User: How does this nanobody sit on its target, a monooxygenase from Actinomycetes?

Target: MNAAESVGPVLHATPFARKVIAAIQDENEQVTVQDEGAYIRVLSPRICRLSRVGLEAATGVNVRFPGELEVVMSSFTGAMRLTEDDAIWQLAEDPW

Starting design: EVQLVESGGGLVQPGRSLTLSCAASGFSISYKAMGWYRQAPGKQRELVAAILLKKTFYADSVKGRFTISRDNAKNSIYLQMNSLRPEDTALYYCAIGEGFSMDGSGIVGVDYWGQGTQVTVSS

Predicted complex (target, then binder):
Amino acid sequence: MNAAESVGPVLHATPFARKVIAAIQDENEQVTVQDEGAYIRVLSPRICRLSRVGLEAATGVNVRFPGELEVVMSSFTGAMRLTEDDAIWQLAEDPW
Amino acid sequence: EVQLVESGGGLVQPGRSLTLSCAASGFSISYKAMGWYRQAPGKQRELVAAILLKKTFYADSVKGRFTISRDNAKNSIYLQMNSLRPEDTALYYCAIGEGFSMDGSGIVGVDYWGQGTQVTVSS
């Protein structure tokens, strides 16, 4: 796989970020998780999806979305679109 | 109806500062990619600065001189322009982006444009 074709968030290594990762792994195929110490890089080929509903299922509680995601997300690869219900990362050249 | 209204443009001498404002109505800007573009006569419109949440992007030509900021309570973004040069003369547009790329062009696609505010830097 070409690393330039993978996308996704870079997260602070916190317990909440582990729940974000679990939700991403549940909603996407072939997710790579790279532990870089203080940060964790999450990569999915071409598109990475995270839903509020999926995150709430992973945490077991309501989540203020996307605000709580913002708190743990230090950066990201690709182009990102946020709504109250979803965060999507995808290759910048791919159509939305 | 979504509207973006720019203000703060004017005629200034080189080396001076201006602050541009863009007030949004018809939607909340809290999690939208937004930015400032500029277009000089006979040139293509170019991205100057963009912001999504706390992440920012700047064109190389303005880094260190311009600062974009967001005030969610006023549903507005701003562009602080310091050390202005004649090359900064342009019509400046506020825009809402479809997406945001930190390592590329900043804004990916534009959903809405403002009407623009003129900045003229002349001795």
């Amino acid at each position: 796989m070409n690393a330039a074709e993978s996308v996704g968030p870079v997260l602070h290594a916190t317990p909440f970020a582990r729940k974000v990762i679990a939700a991403i792994q549940d909603e996407n195929e072939q997710v790579t998780v790279q532990d870089e110490g203080a940060y964790i890089r999450v990569l999915s080929p071409r598109i990475c999806r995270l839903s509020r509903v999926g995150l709430e299922a992973a945490t077991g509680v309501n989540v203020r979305f996307p605000g709580e995601l913002e708190v743990v997300m230090s950066s990201f690869t690709g182009a990102m679109r946020l709504t109250e219900d979803d965060a999507i990362w995808q290759l910048a050249e791919d159509p939305w | 109806e979504v509207q973006l209204v720019e203000s703060g443009g004017g005629l200034v001498q080189p080396g001076r500062s201006l602050t541009l404002s863009c007030a949004a109505s018809g939607f909340s800007i809290s999690y939208k990619a937004m930015g400032w573009y500029r277009q000089a006569p006979g040139k293509q419109r170019e991205l100057v600065a963009a912001i999504l949440l706390k992440k920012t992007f700047y064109a190389d030509s303005v880094k260190g001189r311009f600062t974009i900021s967001r005030d969610n309570a006023k549903n507005s973004i701003y562009l602080q322009m310091n050390s202005l040069r004649p090359e900064d003369t342009a019509l400046y547009y506020c825009a809402i982006g479809e997406g945001f790329s930190m390592d590329g062009s900043g804004i990916v696609g534009v959903d809405y444009w403002g009407q623009g505010t003129q900045v003229t830097v002349s001795s």

Expert: All structures and binding outcomes here are computed, not measured. Numbering runs sequentially along each chain. In the binder's CDR1, Tyr31 rests against target Pro66, Leu82 and Glu84. In CDR2, Leu52 meets target Met80, Leu53 meets target Glu70 and Leu82, and Lys55 hydrogen-bonds to the backbone of target Ser74. In CDR3, Phe100 and Met102 lean on target Phe76, Ser101 touches target Ala79, and Phe100 shares a backbone hydrogen bond with target Met80.

Each round makes swaps in the template, the best binder so far.

User: Is F100K an upgrade or a downgrade?

Expert: A predicted downgrade. Binder Phe100 lies against target Phe76, whereas the lysine variant cannot be placed reliably. A charged, flexible chain is probably a poor substitute beside that aromatic ring.

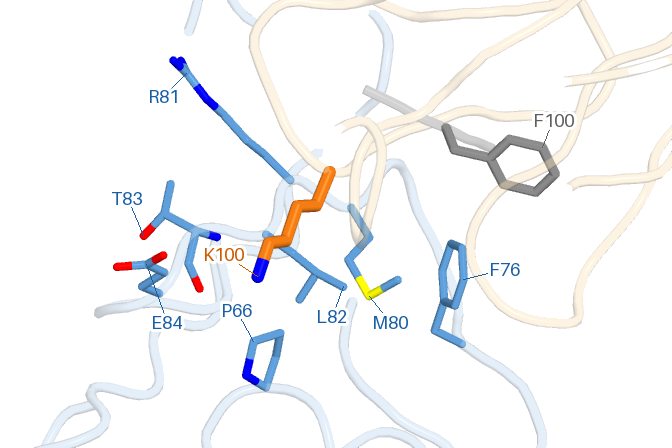
F100K overlaid on the template's pose near target Phe76 and Met80, with the old side chain gray, the new one orange and target residues blue. Throughout, dashed lines are the polar contacts of just the one model drawn; a bond that most other predictions lack is treated as absent in the text.

User: Does K55R retain, exceed or fall short of the template's binding?

Expert: It is predicted to fall short. Binder Lys55 bonds to the backbone of target Ser74. Arginine keeps the charge but yields no dependable pose, so contacts cannot explain the drop.

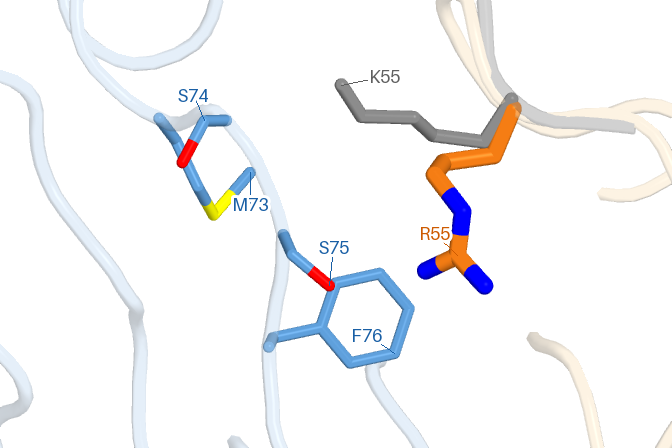
K55R overlaid on the template's pose beside target Ser74 and Ser75.

User: Rank L53K with S101W against the template.

Expert: The template is predicted to bind more strongly. Its Leu53 touches target Glu70 and Leu82, and its Ser101 touches target Ala79, while the variant's placement is uncertain. Either the added charge or the added bulk could be responsible.

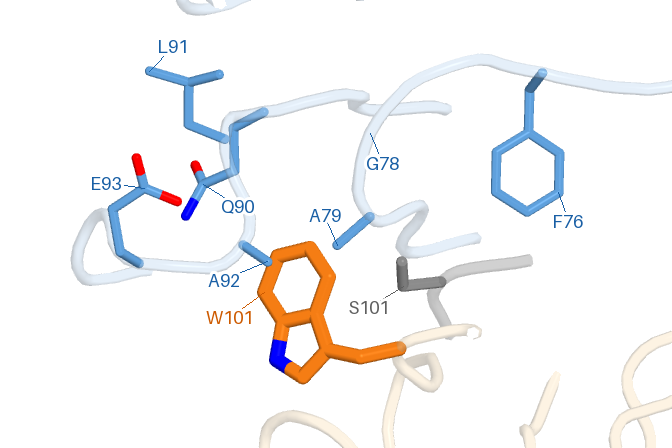
S101W overlaid on the template's pose near target Gly78 and Ala79.

User: Which way does affinity move with G99W?

Expert: Sharply upward in the prediction, and this becomes the template. Binder Gly99 only grazes target Met80 and Trp96. Tryptophan spreads across target Ala79, Met80, Arg81, Ile88, Gln90 and Trp96, probably burying strand surface that glycine leaves uncovered.

Elsewhere, binder Lys55 gains a salt bridge to target Glu70 and moves its hydrogen bond from the Ser74 backbone to that of Met73. Target Leu82 gains contact with binder Leu52 and loses it with Tyr31.

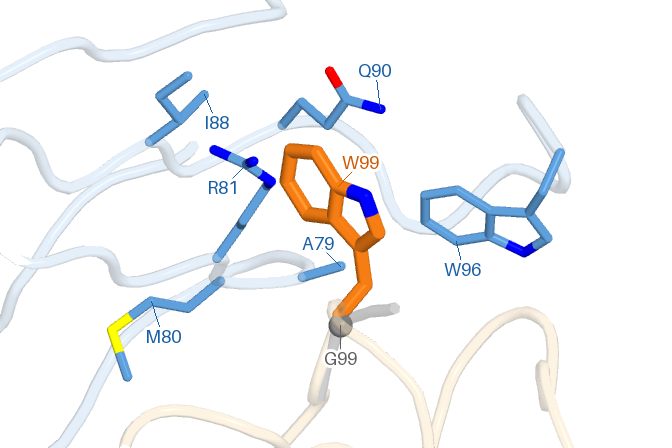
G99W among target Ala79, Met80, Arg81, Ile88, Gln90 and Trp96.

User: What happens if we go with K55R on this template?

Expert: Predicted binding is roughly unchanged, so lysine stays. Arginine preserves the links to target Glu70 and Met73 and adds a hydrogen bond to the Ser74 backbone. Target Leu82 regains binder Tyr31 but loses Leu52 and Leu53. The same swap hurt earlier, so Trp99 may make the interface more forgiving.

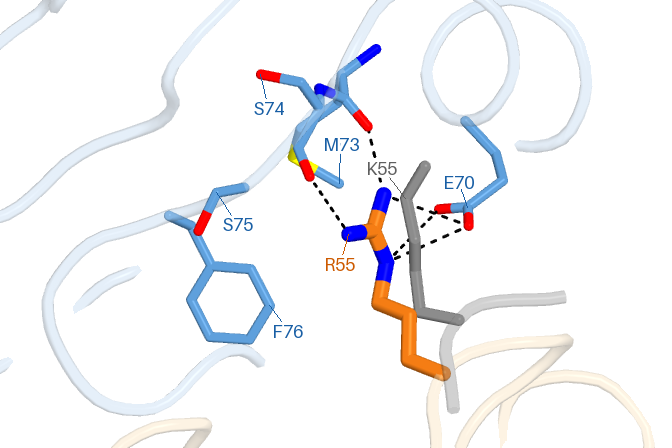
K55R beside target Glu70, Met73 and Ser74.

User: What is the expected outcome of K54W?

Expert: Probably diminished binding. Both side chains touch target Glu70, so the large ring finds no new partner. Binder Lys55 gains a bond to the target Ser74 backbone but loses its Glu70 salt bridge, and binder Leu52 leaves target Leu82. The bulk may unsettle CDR2.

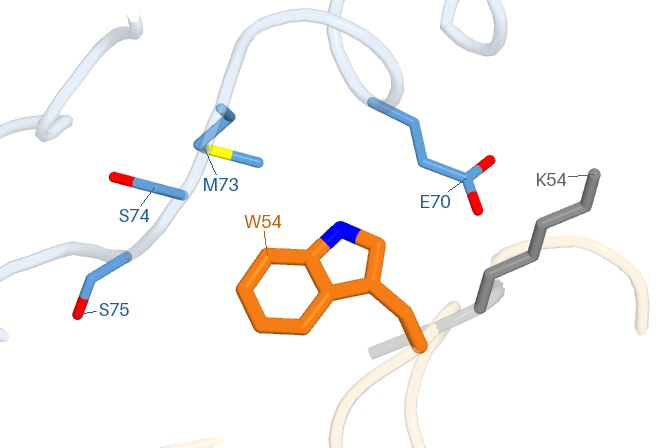
K54W near target Glu70 and Met73.

User: Would M102F be an upgrade or a downgrade?

Expert: A large downgrade, as modelled. Binder Met102 touches target Ser75 and Phe76, while phenylalanine keeps only Phe76. Binder Phe100 loses its own contact with that ring, and Leu52 and Lys55 change partners as in the previous round. A rigid ring seems to fit poorly where methionine can bend.

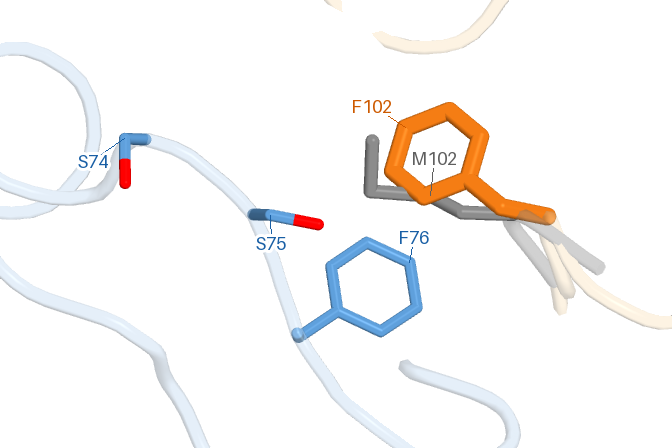
M102F beside target Ser75 and Phe76.

User: Does K54N match the template's binding, beat it or fall short?

Expert: It is predicted to match it, and the template stands. Asparagine keeps lysine's contact with target Glu70 and adds a hydrogen bond to it. Such a bond may gain little because it replaces bonds to water.

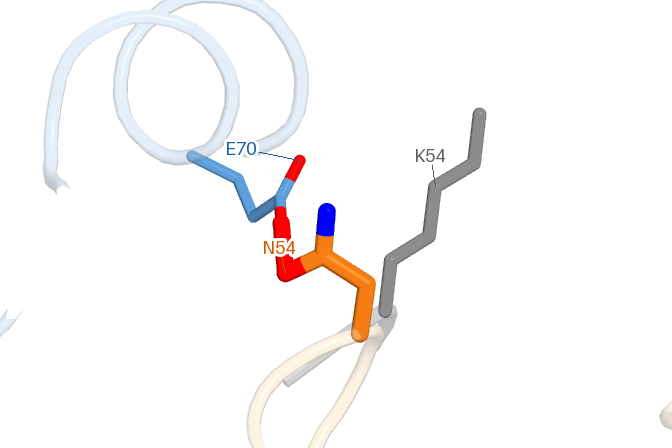
K54N next to target Glu70.

User: Which binds more strongly, the template or S101L with M102Y?

Expert: The template, by a wide predicted margin. Its Ser101 meets target Ala79 and its Met102 meets target Ser75 and Phe76, but the variant has no trustworthy pose. Tyrosine may repeat phenylalanine's trouble at 102, though this round cannot separate the swaps.

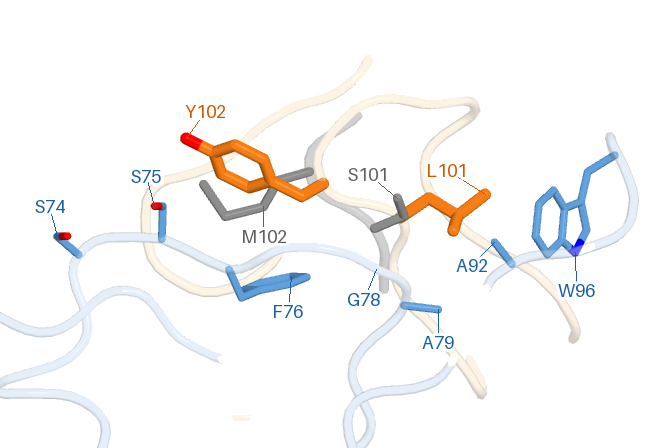
S101L and M102Y near target Ser75, Phe76 and Ala79.

User: Where does affinity go with L52F and E98R together?

Expert: Upward, by prediction, and both enter the template. Binder Leu52 touches only target Leu82, while Phe52 also reaches Phe76 and Met80, plausibly filling that hydrophobic patch better. Binder Glu98 forms a salt bridge with target Arg81, whereas Arg98 makes a backbone hydrogen bond to it and brings like charges close.

Binder Met102 gains a backbone bond with target Gly78, and binder Tyr31 trades target Glu84 for Gly67 and Leu82. Binder Lys55 loses its links to target Glu70 and Met73. Neither swap can be credited alone.

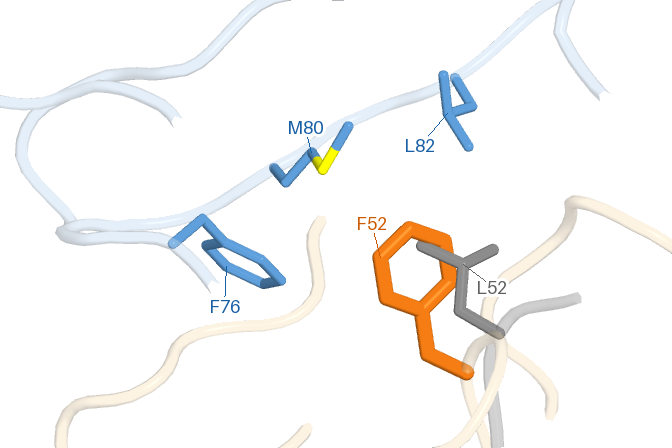
L52F with target Phe76, Met80 and Leu82.

User: What happens to binding with F100R plus M102I?

Expert: It is predicted to get much weaker. In the template, these positions make backbone bonds with target Met80 and Gly78, and Met102 rests on target Phe76. The variant finds no reliable placement. Added charge or branching near the backbone might disrupt that pairing.

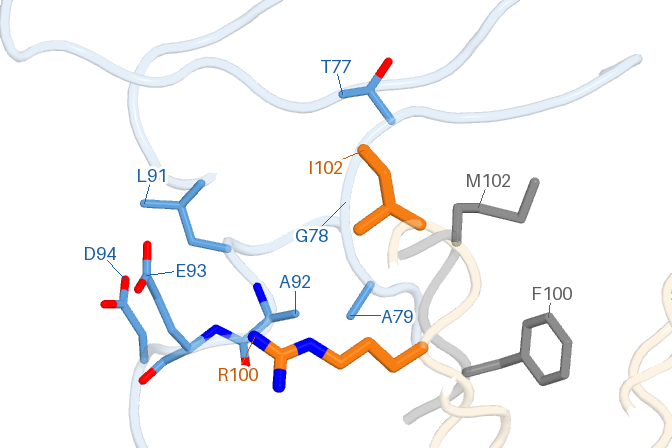
F100R and M102I overlaid on the template's pose near target Gly78 and Ala79.

User: What should we expect from W99L?

Expert: Greatly diminished binding is expected. Leucine still reaches target Ala79, Arg81 and Gln90 but misses Met80 and Ile88. Target Arg81 also loses its hydrogen bond with binder Arg98 and its salt bridge with binder Asp111, and binder Tyr31 leaves target Gly67. Hydrophobicity apparently does not suffice without tryptophan's breadth.

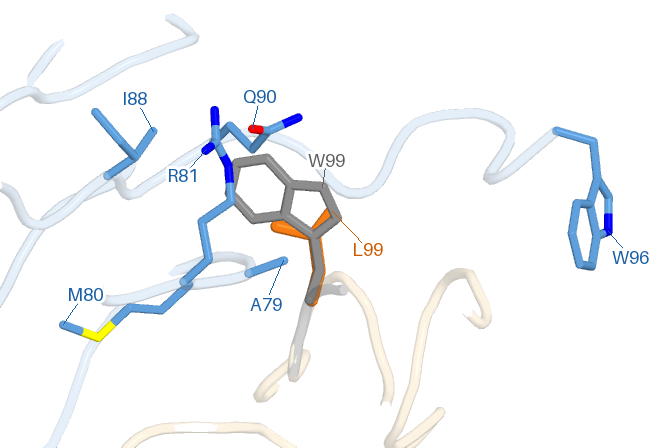
W99L among target Ala79, Met80, Arg81, Ile88 and Gln90.

User: Is D103W a step up or down?

Expert: A predicted step down. Binder Asp103 just brushes target Ala92, while tryptophan lies against Gly78, Leu91 and Ala92. Binder Arg98 and Asp111 lose their bonds to target Arg81, but the contacts do not settle why the added packing fails to pay.

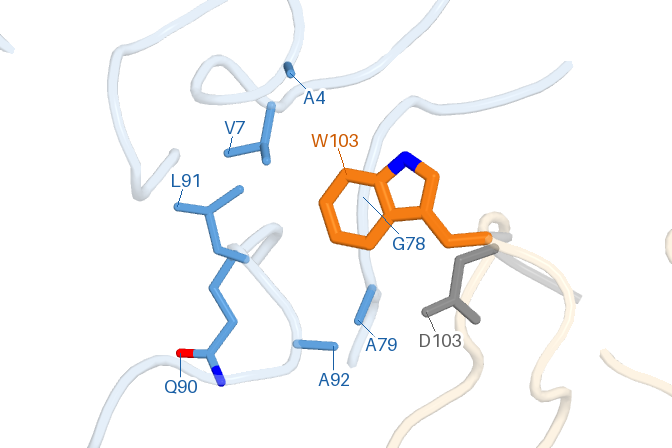
D103W near target Gly78, Leu91 and Ala92.

User: Does W99G retain, exceed or fall short of the template's binding?

Expert: It falls far short in the prediction. Glycine has no side chain to cover the target surface around Met80 and Ile88, and no convincing pose emerges. The swaps at 52 and 98 evidently cannot compensate.

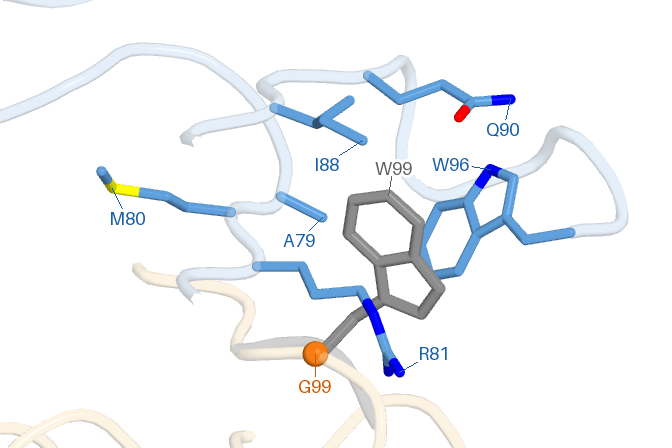
W99G overlaid on the template's pose by target Met80, Arg81 and Ile88.

User: How does K55F rank against the template?

Expert: The variant is predicted to be stronger and becomes the template. Binder Lys55 now only skims target Ser74 and Ser75, while phenylalanine settles against both and Phe76, probably extending the aromatic packing there. Binder Lys54 gains a hydrogen bond to the target Met73 backbone. Binder Arg98 and Asp111 lose their bonds to target Arg81 here too, suggesting those are dispensable.

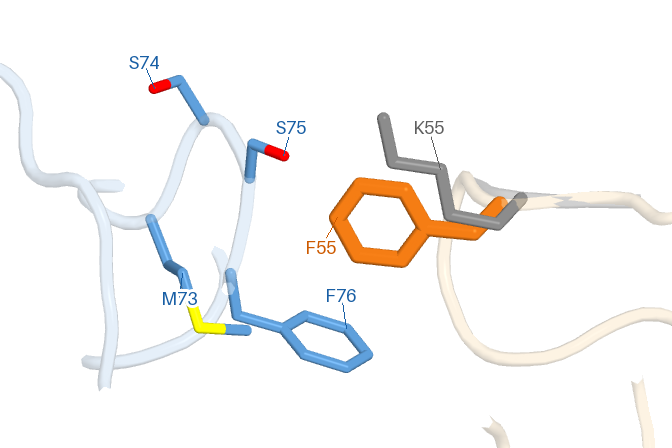
K55F beside target Ser74, Ser75 and Phe76.

User: Which direction does affinity take with W99G plus S101V?

Expert: Steeply downward, as computed, and the binder sits differently. Gly99 gives up tryptophan's broad footprint and scarcely reaches target Leu82 and Thr83. Binder position 101 moves from target Ala79 to Arg81 and Trp96. W99G was very damaging alone on the previous template, and valine does not rescue it.

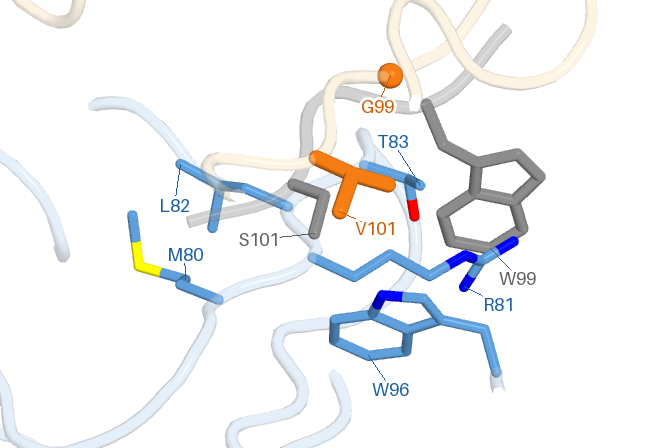
W99G and S101V near target Arg81, Leu82 and Trp96, with the old binder overlaid on the new pose.

User: What happens if we go with Y31F?

Expert: Predicted binding hardly changes, so tyrosine stays. Either ring lies against target Pro66, Gly67 and Leu82, which suggests the hydroxyl contributes little.

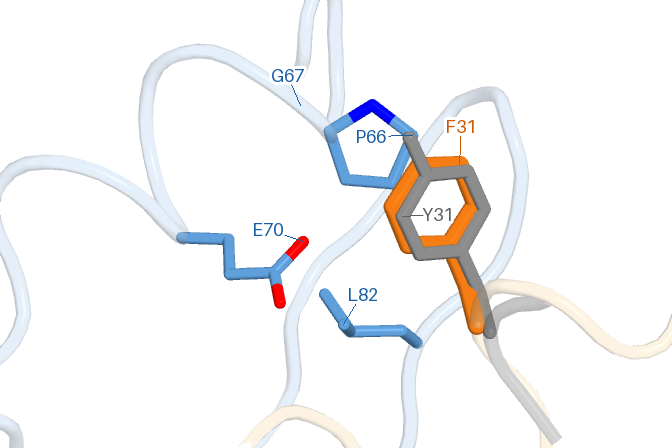
Y31F with target Pro66, Gly67 and Leu82.

User: Which design ranks highest overall?

Expert: The one carrying L52F, K55F, E98R and G99W. Its predicted binding is far better than the starting design's, and its interface is modelled with confidence.

Final design: EVQLVESGGGLVQPGRSLTLSCAASGFSISYKAMGWYRQAPGKQRELVAAIFLKFTFYADSVKGRFTISRDNAKNSIYLQMNSLRPEDTALYYCAIGRWFSMDGSGIVGVDYWGQGTQVTVSS

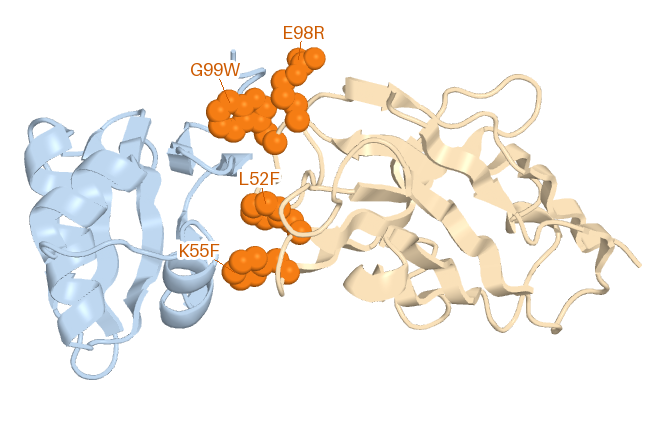
The final complex, with the target pale blue, the binder pale orange and side chains that differ from the start as orange spheres.

User: What does this target want from a binder?

Expert: Above all, the predictions favor tryptophan at binder position 99, covering the target strands around Met80, Arg81 and Ile88. They also favor aromatic rings near target Phe76: binder Phe55, and Phe52, whose gain is seen only together with Arg98. Binder Phe100, Ser101 and Met102 are best kept, holding CDR3 backbone to backbone with target Gly78 and Met80. Binder position 31 accepts tyrosine or phenylalanine, and 54 accepts lysine or asparagine on the template where they are compared.

The predictions disfavor shrinking binder residue 99, a positive charge at 100, an aromatic ring at 102, and tryptophan at 54 or 103. Swaps at 53 and 101 lose only in pairs, so their individual tolerance remains open.